# Refining a minibinder against a Haliangium methyltransferase

The surface this binder covers on methyltransferase type 11 from Haliangium ochraceum centres on a hydrophobic helical stretch near the N-terminus, bordered by arginines. The binder is an 89-residue miniprotein. Every structure and outcome here is a computed prediction, not a laboratory finding.

Target sequence: MRAVIDALFMGPTATAVAEALRAAGTDRGEVAVVGPVRLGRALGERGYEVVQIVDKPRTRLGAIARQVHAAPENLPLAEGELAAVVARGGHQDDWQRLVGEWQRVIADGGALVLVARAAAHEMARRALCSGLAGVEQRRIGGQVITSGAVIKV

Starting binder: SDNDRYLVEIRNAYTDTHGELVINELTLYLPKKDAREFKDDLLEEIREDPDVTSVEYEPLGGDENGIAGSWKIIRQPGVIEVVITKLPN

Folding the sequences together gives this model.
Amino acid sequence: MRAVIDALFMGPTATAVAEALRAAGTDRGEVAVVGPVRLGRALGERGYEVVQIVDKPRTRLGAIARQVHAAPENLPLAEGELAAVVARGGHQDDWQRLVGEWQRVIADGGALVLVARAAAHEMARRALCSGLAGVEQRRIGGQVITSGAVIKV
Amino acid sequence: SDNDRYLVEIRNAYTDTHGELVINELTLYLPKKDAREFKDDLLEEIREDPDVTSVEYEPLGGDENGIAGSWKIIRQPGVIEVVITKLPN
């Protein structure tokens, strides 16, 4: 029953996120989800190897490959370990620290996808200031999805 | 009774990222236990989803188990309609 409910309520957002990931060339590897577990499950149903970041252990993981208990600003993951990060974030006042940590764990050329209820112009500005390449935006409902490739020198 | 069966009819209509209307429909035939679980999960998501702007609810008579009902859920990016009907034995 949960899978049907996730498809109803999170499906449109998950589809839009998957479009952003594919546009950034991410169709393989581990994708961390910093956000609601239902988004992680919906992306797992779409074939992504989801690493769900949680603030407490969860029992209904569904198609999520694994969970990691951590604060979003301090992930116990190696530099460049992930193909992508999908996060409800970037709209916070402390966005530079958050986005910096998420970029750290993404491999060179991997994707960062930010989902936020915020002004599209501000989210684009923050993505560009963070050094993301190929910044694109999508809108789904009241949410702006801002994505780009992580460039490491 | 424990043998009661339910029809769950779902229509999800929303505007995608390209501005196109997407309509998905699903029909489920569920035993009482699963229908109750579905209803409980649906109500939890309605309560907790910040995108829901309104819900039009109508109870359907003839169901002593209190599961049957009709929900029209207005949410960004669209509308979810769910009807749970008790099937005759």

Each design edits the working design, the best so far, and is compared with it.

## 1. Ile80Val

Following Ile80Val, the binder is predicted to bind less tightly. In its fifth strand, Ile80 rests against the target's Leu8 and Phe9. Valine, one carbon shorter, reaches only Leu8, which probably leaves Phe9 less well covered.

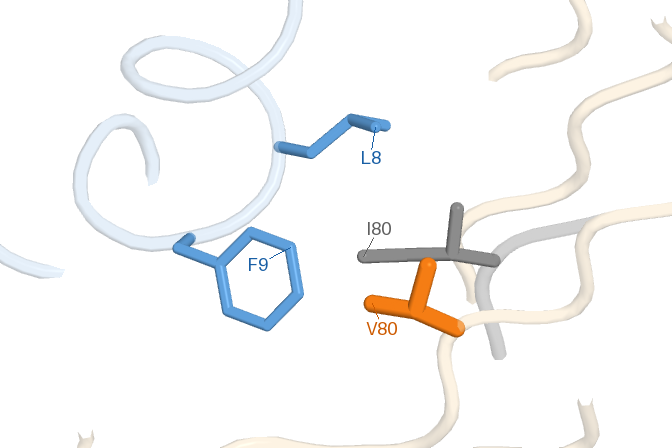
Ile80Val beside target Leu8 and Phe9, with the old side chain gray, the new one orange and target residues blue. In every panel, a dashed line is a polar contact in that particular model; the text counts only contacts that most of the models share.

## 2. Glu44Lys

Glu44Lys likely makes a looser binder in the model. Glu44, on the binder's helix, forms a salt bridge with target Arg2. Lysine finds no stable partner, and its positive charge presumably suits this arginine-rich edge poorly.

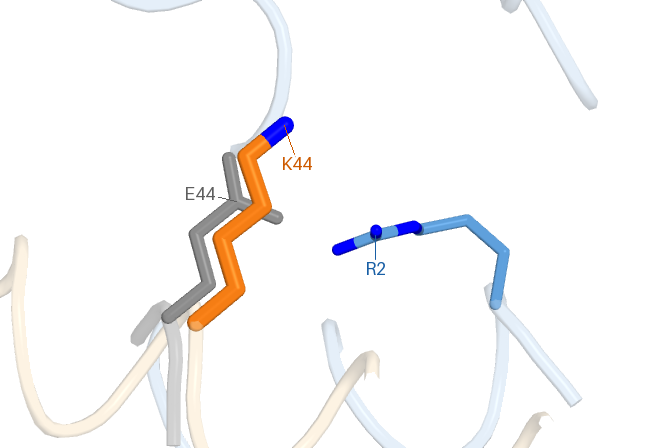
Glu44Lys with target Arg2.

## 3. Leu30Phe

Carrying Leu30Phe, the binder is impaired in predicted binding. Both side chains meet target Met1 from the second strand. Binder Leu28 even gains contact with target Val4, and Asp34 with Met1, so the contacts leave this decline unexplained.

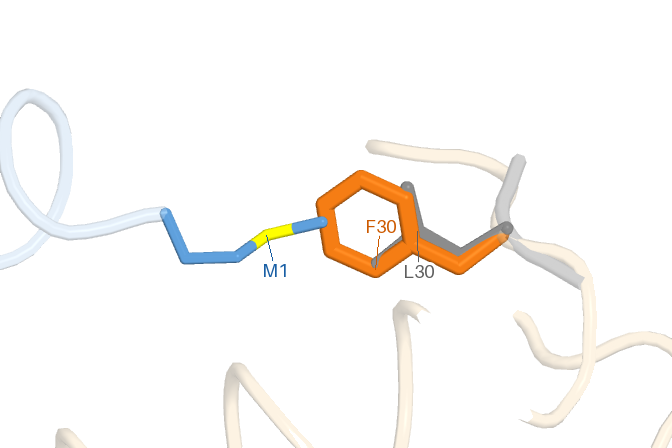
Leu30Phe with target Met1.

## 4. His18Ser

For His18Ser, the computed verdict is neutral for binding. This loop histidine only grazes target Glu19, and serine makes no lasting contact, so little seems to be lost. The working design keeps histidine.

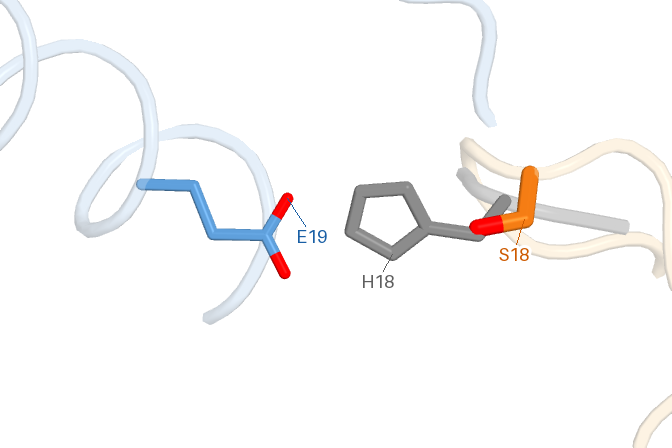
His18Ser with target Glu19.

## 5. Leu26Gln

Under Leu26Gln, predicted binding is preserved. Leucine and glutamine alike just brush target Val4 from the second strand, perhaps too lightly for polarity to matter. Leucine stays.

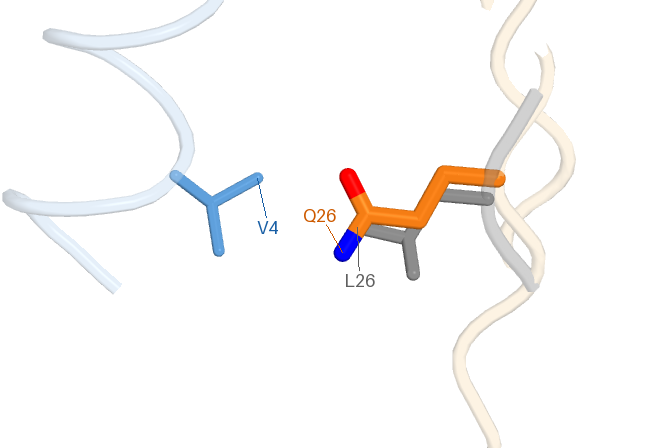
Leu26Gln with target Val4.

## 6. Phe38Val

Following Phe38Val, the binder is expected to hold the target less tightly. Phe38 extends from the binder's helix to target Met1 and Ile5. Valine keeps only Met1, although binder Thr17 picks up target Ile140. Valine may be too small here, and its branching near the backbone suits helices poorly.

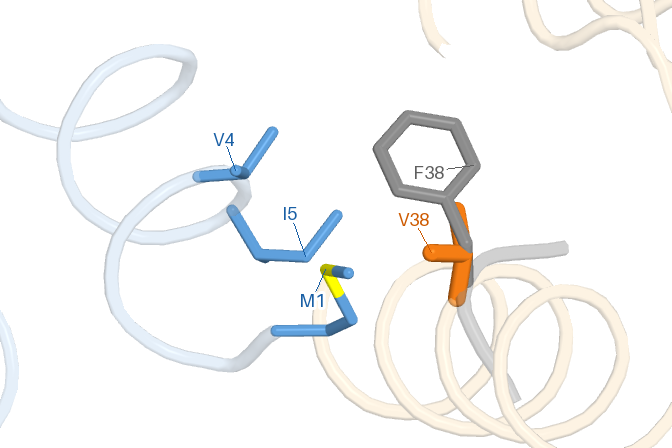
Phe38Val with target Met1, Val4 and Ile5.

## 7. Asp49Glu

Asp49Glu likely loosens modelled binding. Asp49, in a loop, hardly reaches target Phe9, whereas glutamate lies against it and forms salt bridges with target Arg38 and Arg88. Meanwhile, binder Arg75 shifts its hydrogen bond from the backbone of target Phe9 to that of Leu8. That rearrangement may offset the gains.

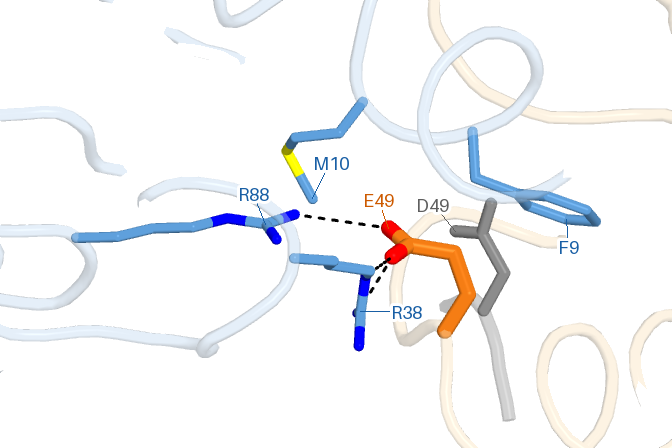
Asp49Glu with target Phe9, Met10, Arg38 and Arg88.

## 8. Leu42Arg

Carrying Leu42Arg, the binder is severely impaired in predicted binding. Leu42 sits on the binder's helix against target Ile5 and Phe9. With arginine, no reliable bound arrangement emerges, plausibly because a long, charged side chain cannot settle into this oily patch.

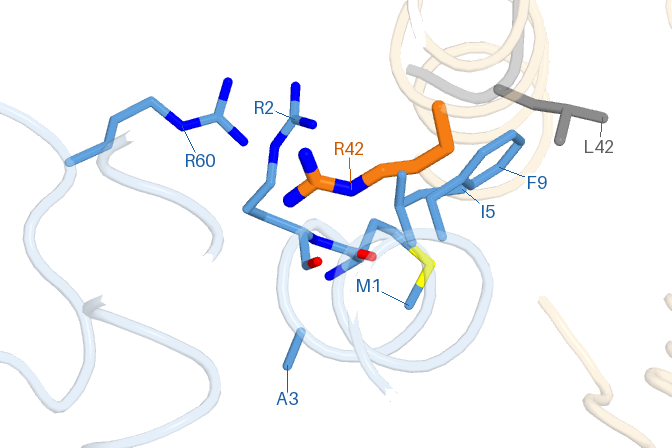
Leu42Arg overlaid on the earlier design's pose, with target Met1, Arg2, Ala3, Ile5, Phe9 and Arg60.

## 9. Pro77Ile

The computed verdict on Pro77Ile is stabilizing for binding. The loop proline touches target Pro12 and Ile140, while isoleucine keeps only Pro12. Elsewhere, binder Ile46 and Ile73 now meet target Phe9, and binder Gln76 trades its hydrogen bond to the target's Gly142 backbone for one to Arg117. Removing proline's rigid ring may let the loop seat better. This becomes the working design.

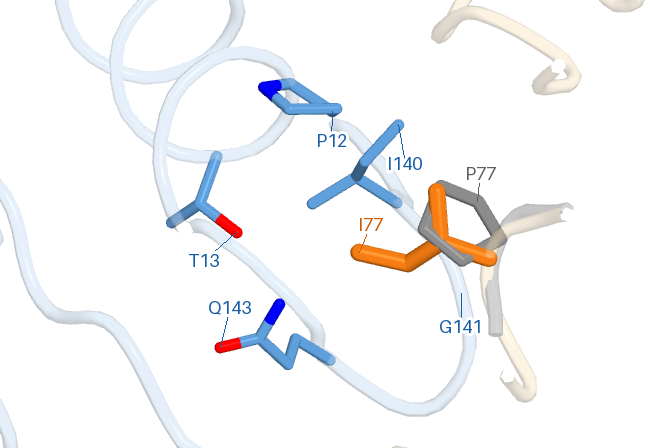
Pro77Ile with target Pro12, Thr13, Ile140, Gly141 and Gln143.

## 10. Asp41Phe

Binding under Asp41Phe is predicted to hold level. On the binder's helix, Asp41 lies against target Arg2 and Ile5 and forms salt bridges with Arg2 and Arg60. Phenylalanine gives up the bridges but extends the packing to target Met1, apparently an even exchange. Aspartate stays.

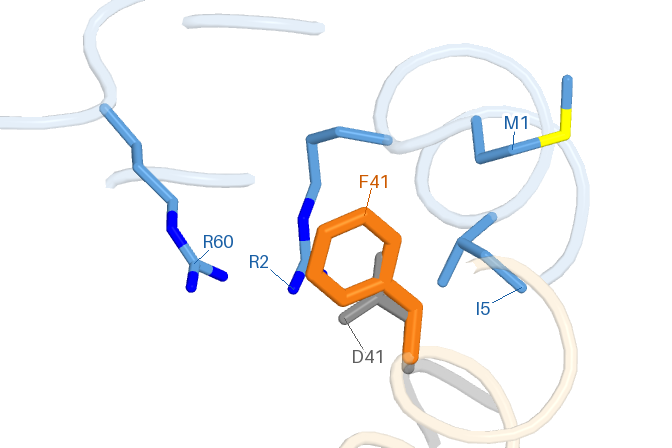
Asp41Phe with target Met1, Arg2, Ile5 and Arg60.

## 11. Phe38Leu

Following Phe38Leu, the binder is predicted to bind about as tightly as the working design. Phe38 now covers target Met1, Val4 and Ile5, while leucine keeps only Met1. Valine also kept only Met1, so that contact cannot explain their different outcomes; leucine's greater size and better fit in helices might. Phenylalanine stays.

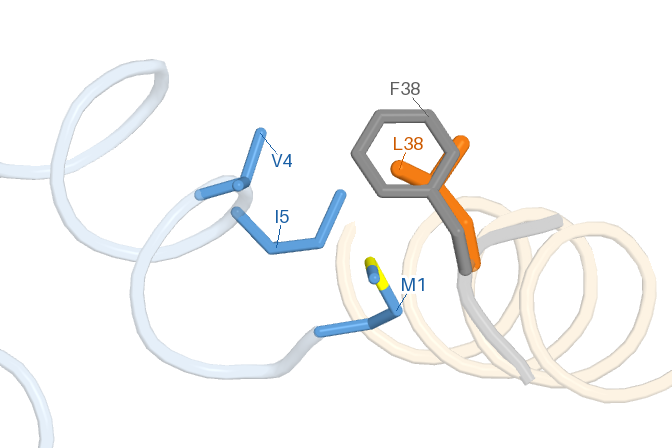
Phe38Leu with target Met1, Val4 and Ile5.

## 12. Gln76Phe

Gln76Phe likely leaves modelled binding neither tighter nor looser. This loop position swaps its hydrogen bond to target Arg117 for packing against Arg117, Gly142 and Gln143, plus a backbone hydrogen bond with Gly142. However, binder Ile46 and Ile73 lose target Phe9, and Leu26 loses Val4, which may cancel the gains. Glutamine stays.

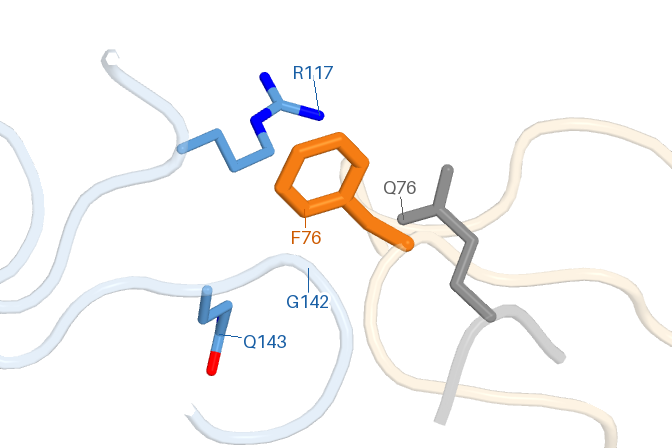
Gln76Phe with target Arg117, Gly142 and Gln143.

## 13. Tyr14Thr

Carrying Tyr14Thr, the binder is greatly impaired in predicted binding. Both residues touch target Pro12 from the first strand, though binder Ile73 loses target Phe9 and Thr17 gains Ile140. These shifts hardly account for so large a drop. Aromatic rings stack well on proline, and threonine may simply offer too little surface.

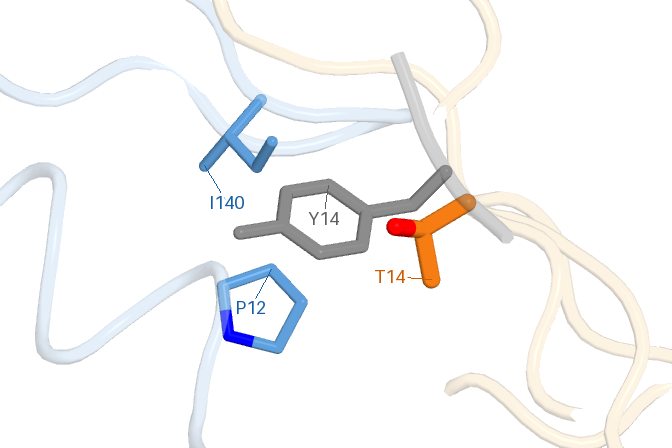
Tyr14Thr with target Pro12 and Ile140.

## 14. Asn12Leu

For Asn12Leu, the computed verdict is stabilizing. In the first strand, Asn12 touches target Leu8 and hydrogen-bonds to its backbone. Leucine forfeits that bond but contacts both Leu8 and Pro12, while binder Tyr14 gains target Ile140. Hydrophobic coverage seems worth more here than the hydrogen bond. The edit joins Pro77Ile in the working design.

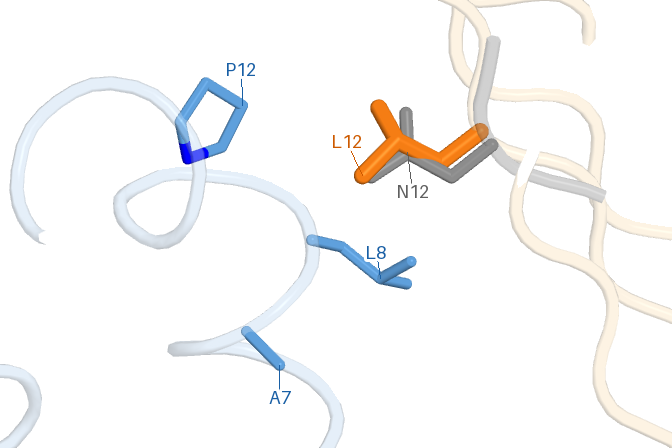
Asn12Leu with target Ala7, Leu8 and Pro12.

## 15. Phe38Leu

Under Phe38Leu, now alongside Leu12, predicted binding is preserved. This time leucine retains target Met1, Val4 and Ile5, and binder Glu37 also meets Met1. An aromatic ring appears unnecessary here, but leucine offers no advantage, so phenylalanine stays.

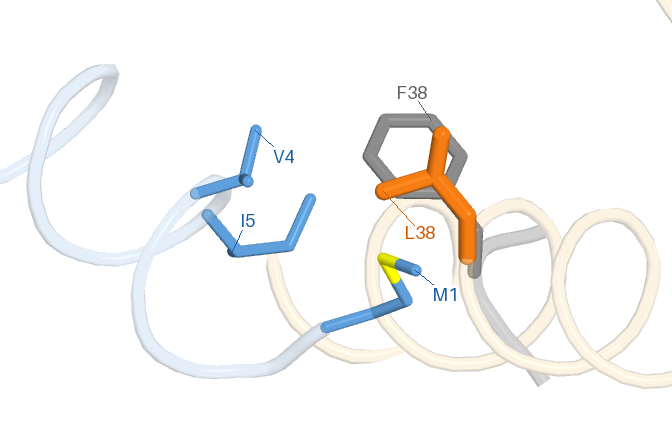
Phe38Leu with target Met1, Val4 and Ile5.

## The resulting binder

The best design carries Pro77Ile and Asn12Leu. It is predicted to bind far better than the starting binder, with a confidently modelled interface.

Final binder: SDNDRYLVEIRLAYTDTHGELVINELTLYLPKKDAREFKDDLLEEIREDPDVTSVEYEPLGGDENGIAGSWKIIRQIGVIEVVITKLPN

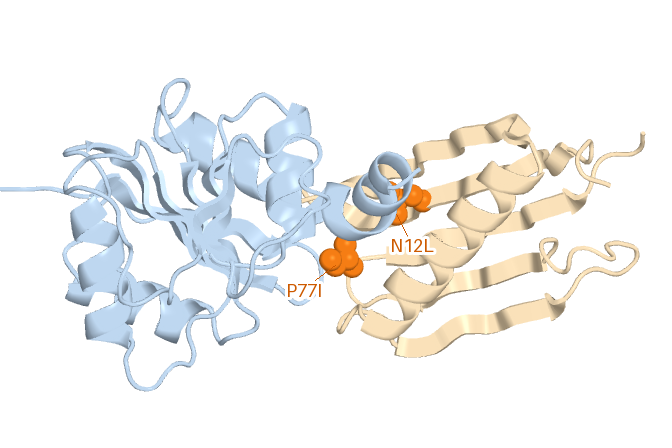
The final complex, with the target pale blue, the binder pale orange and side chains changed from the start as orange spheres.

## What this target wants

The predictions favor close hydrophobic coverage of the target's Ile5, Leu8, Phe9 and Pro12. On the binder, that means leucine at 12 and 42, isoleucine at 77 and 80, and tyrosine at 14. Position 38 accepts phenylalanine or leucine, while 30 prefers leucine to phenylalanine.

Around this patch, the predictions favor acidic partners for the target's arginines. Binder Glu44 pairs with Arg2, and the unedited Glu45 and Asp51 pair with Arg2 or Arg38 and with Arg117, respectively. Binder positions 18, 26, 41 and 76 each tolerate the substitution tried.

The predictions argue most strongly against arginine at binder position 42 and threonine at 14. They also disfavor valine at 38 or 80, lysine at 44 and glutamate at 49, where added contacts come with weaker predicted binding.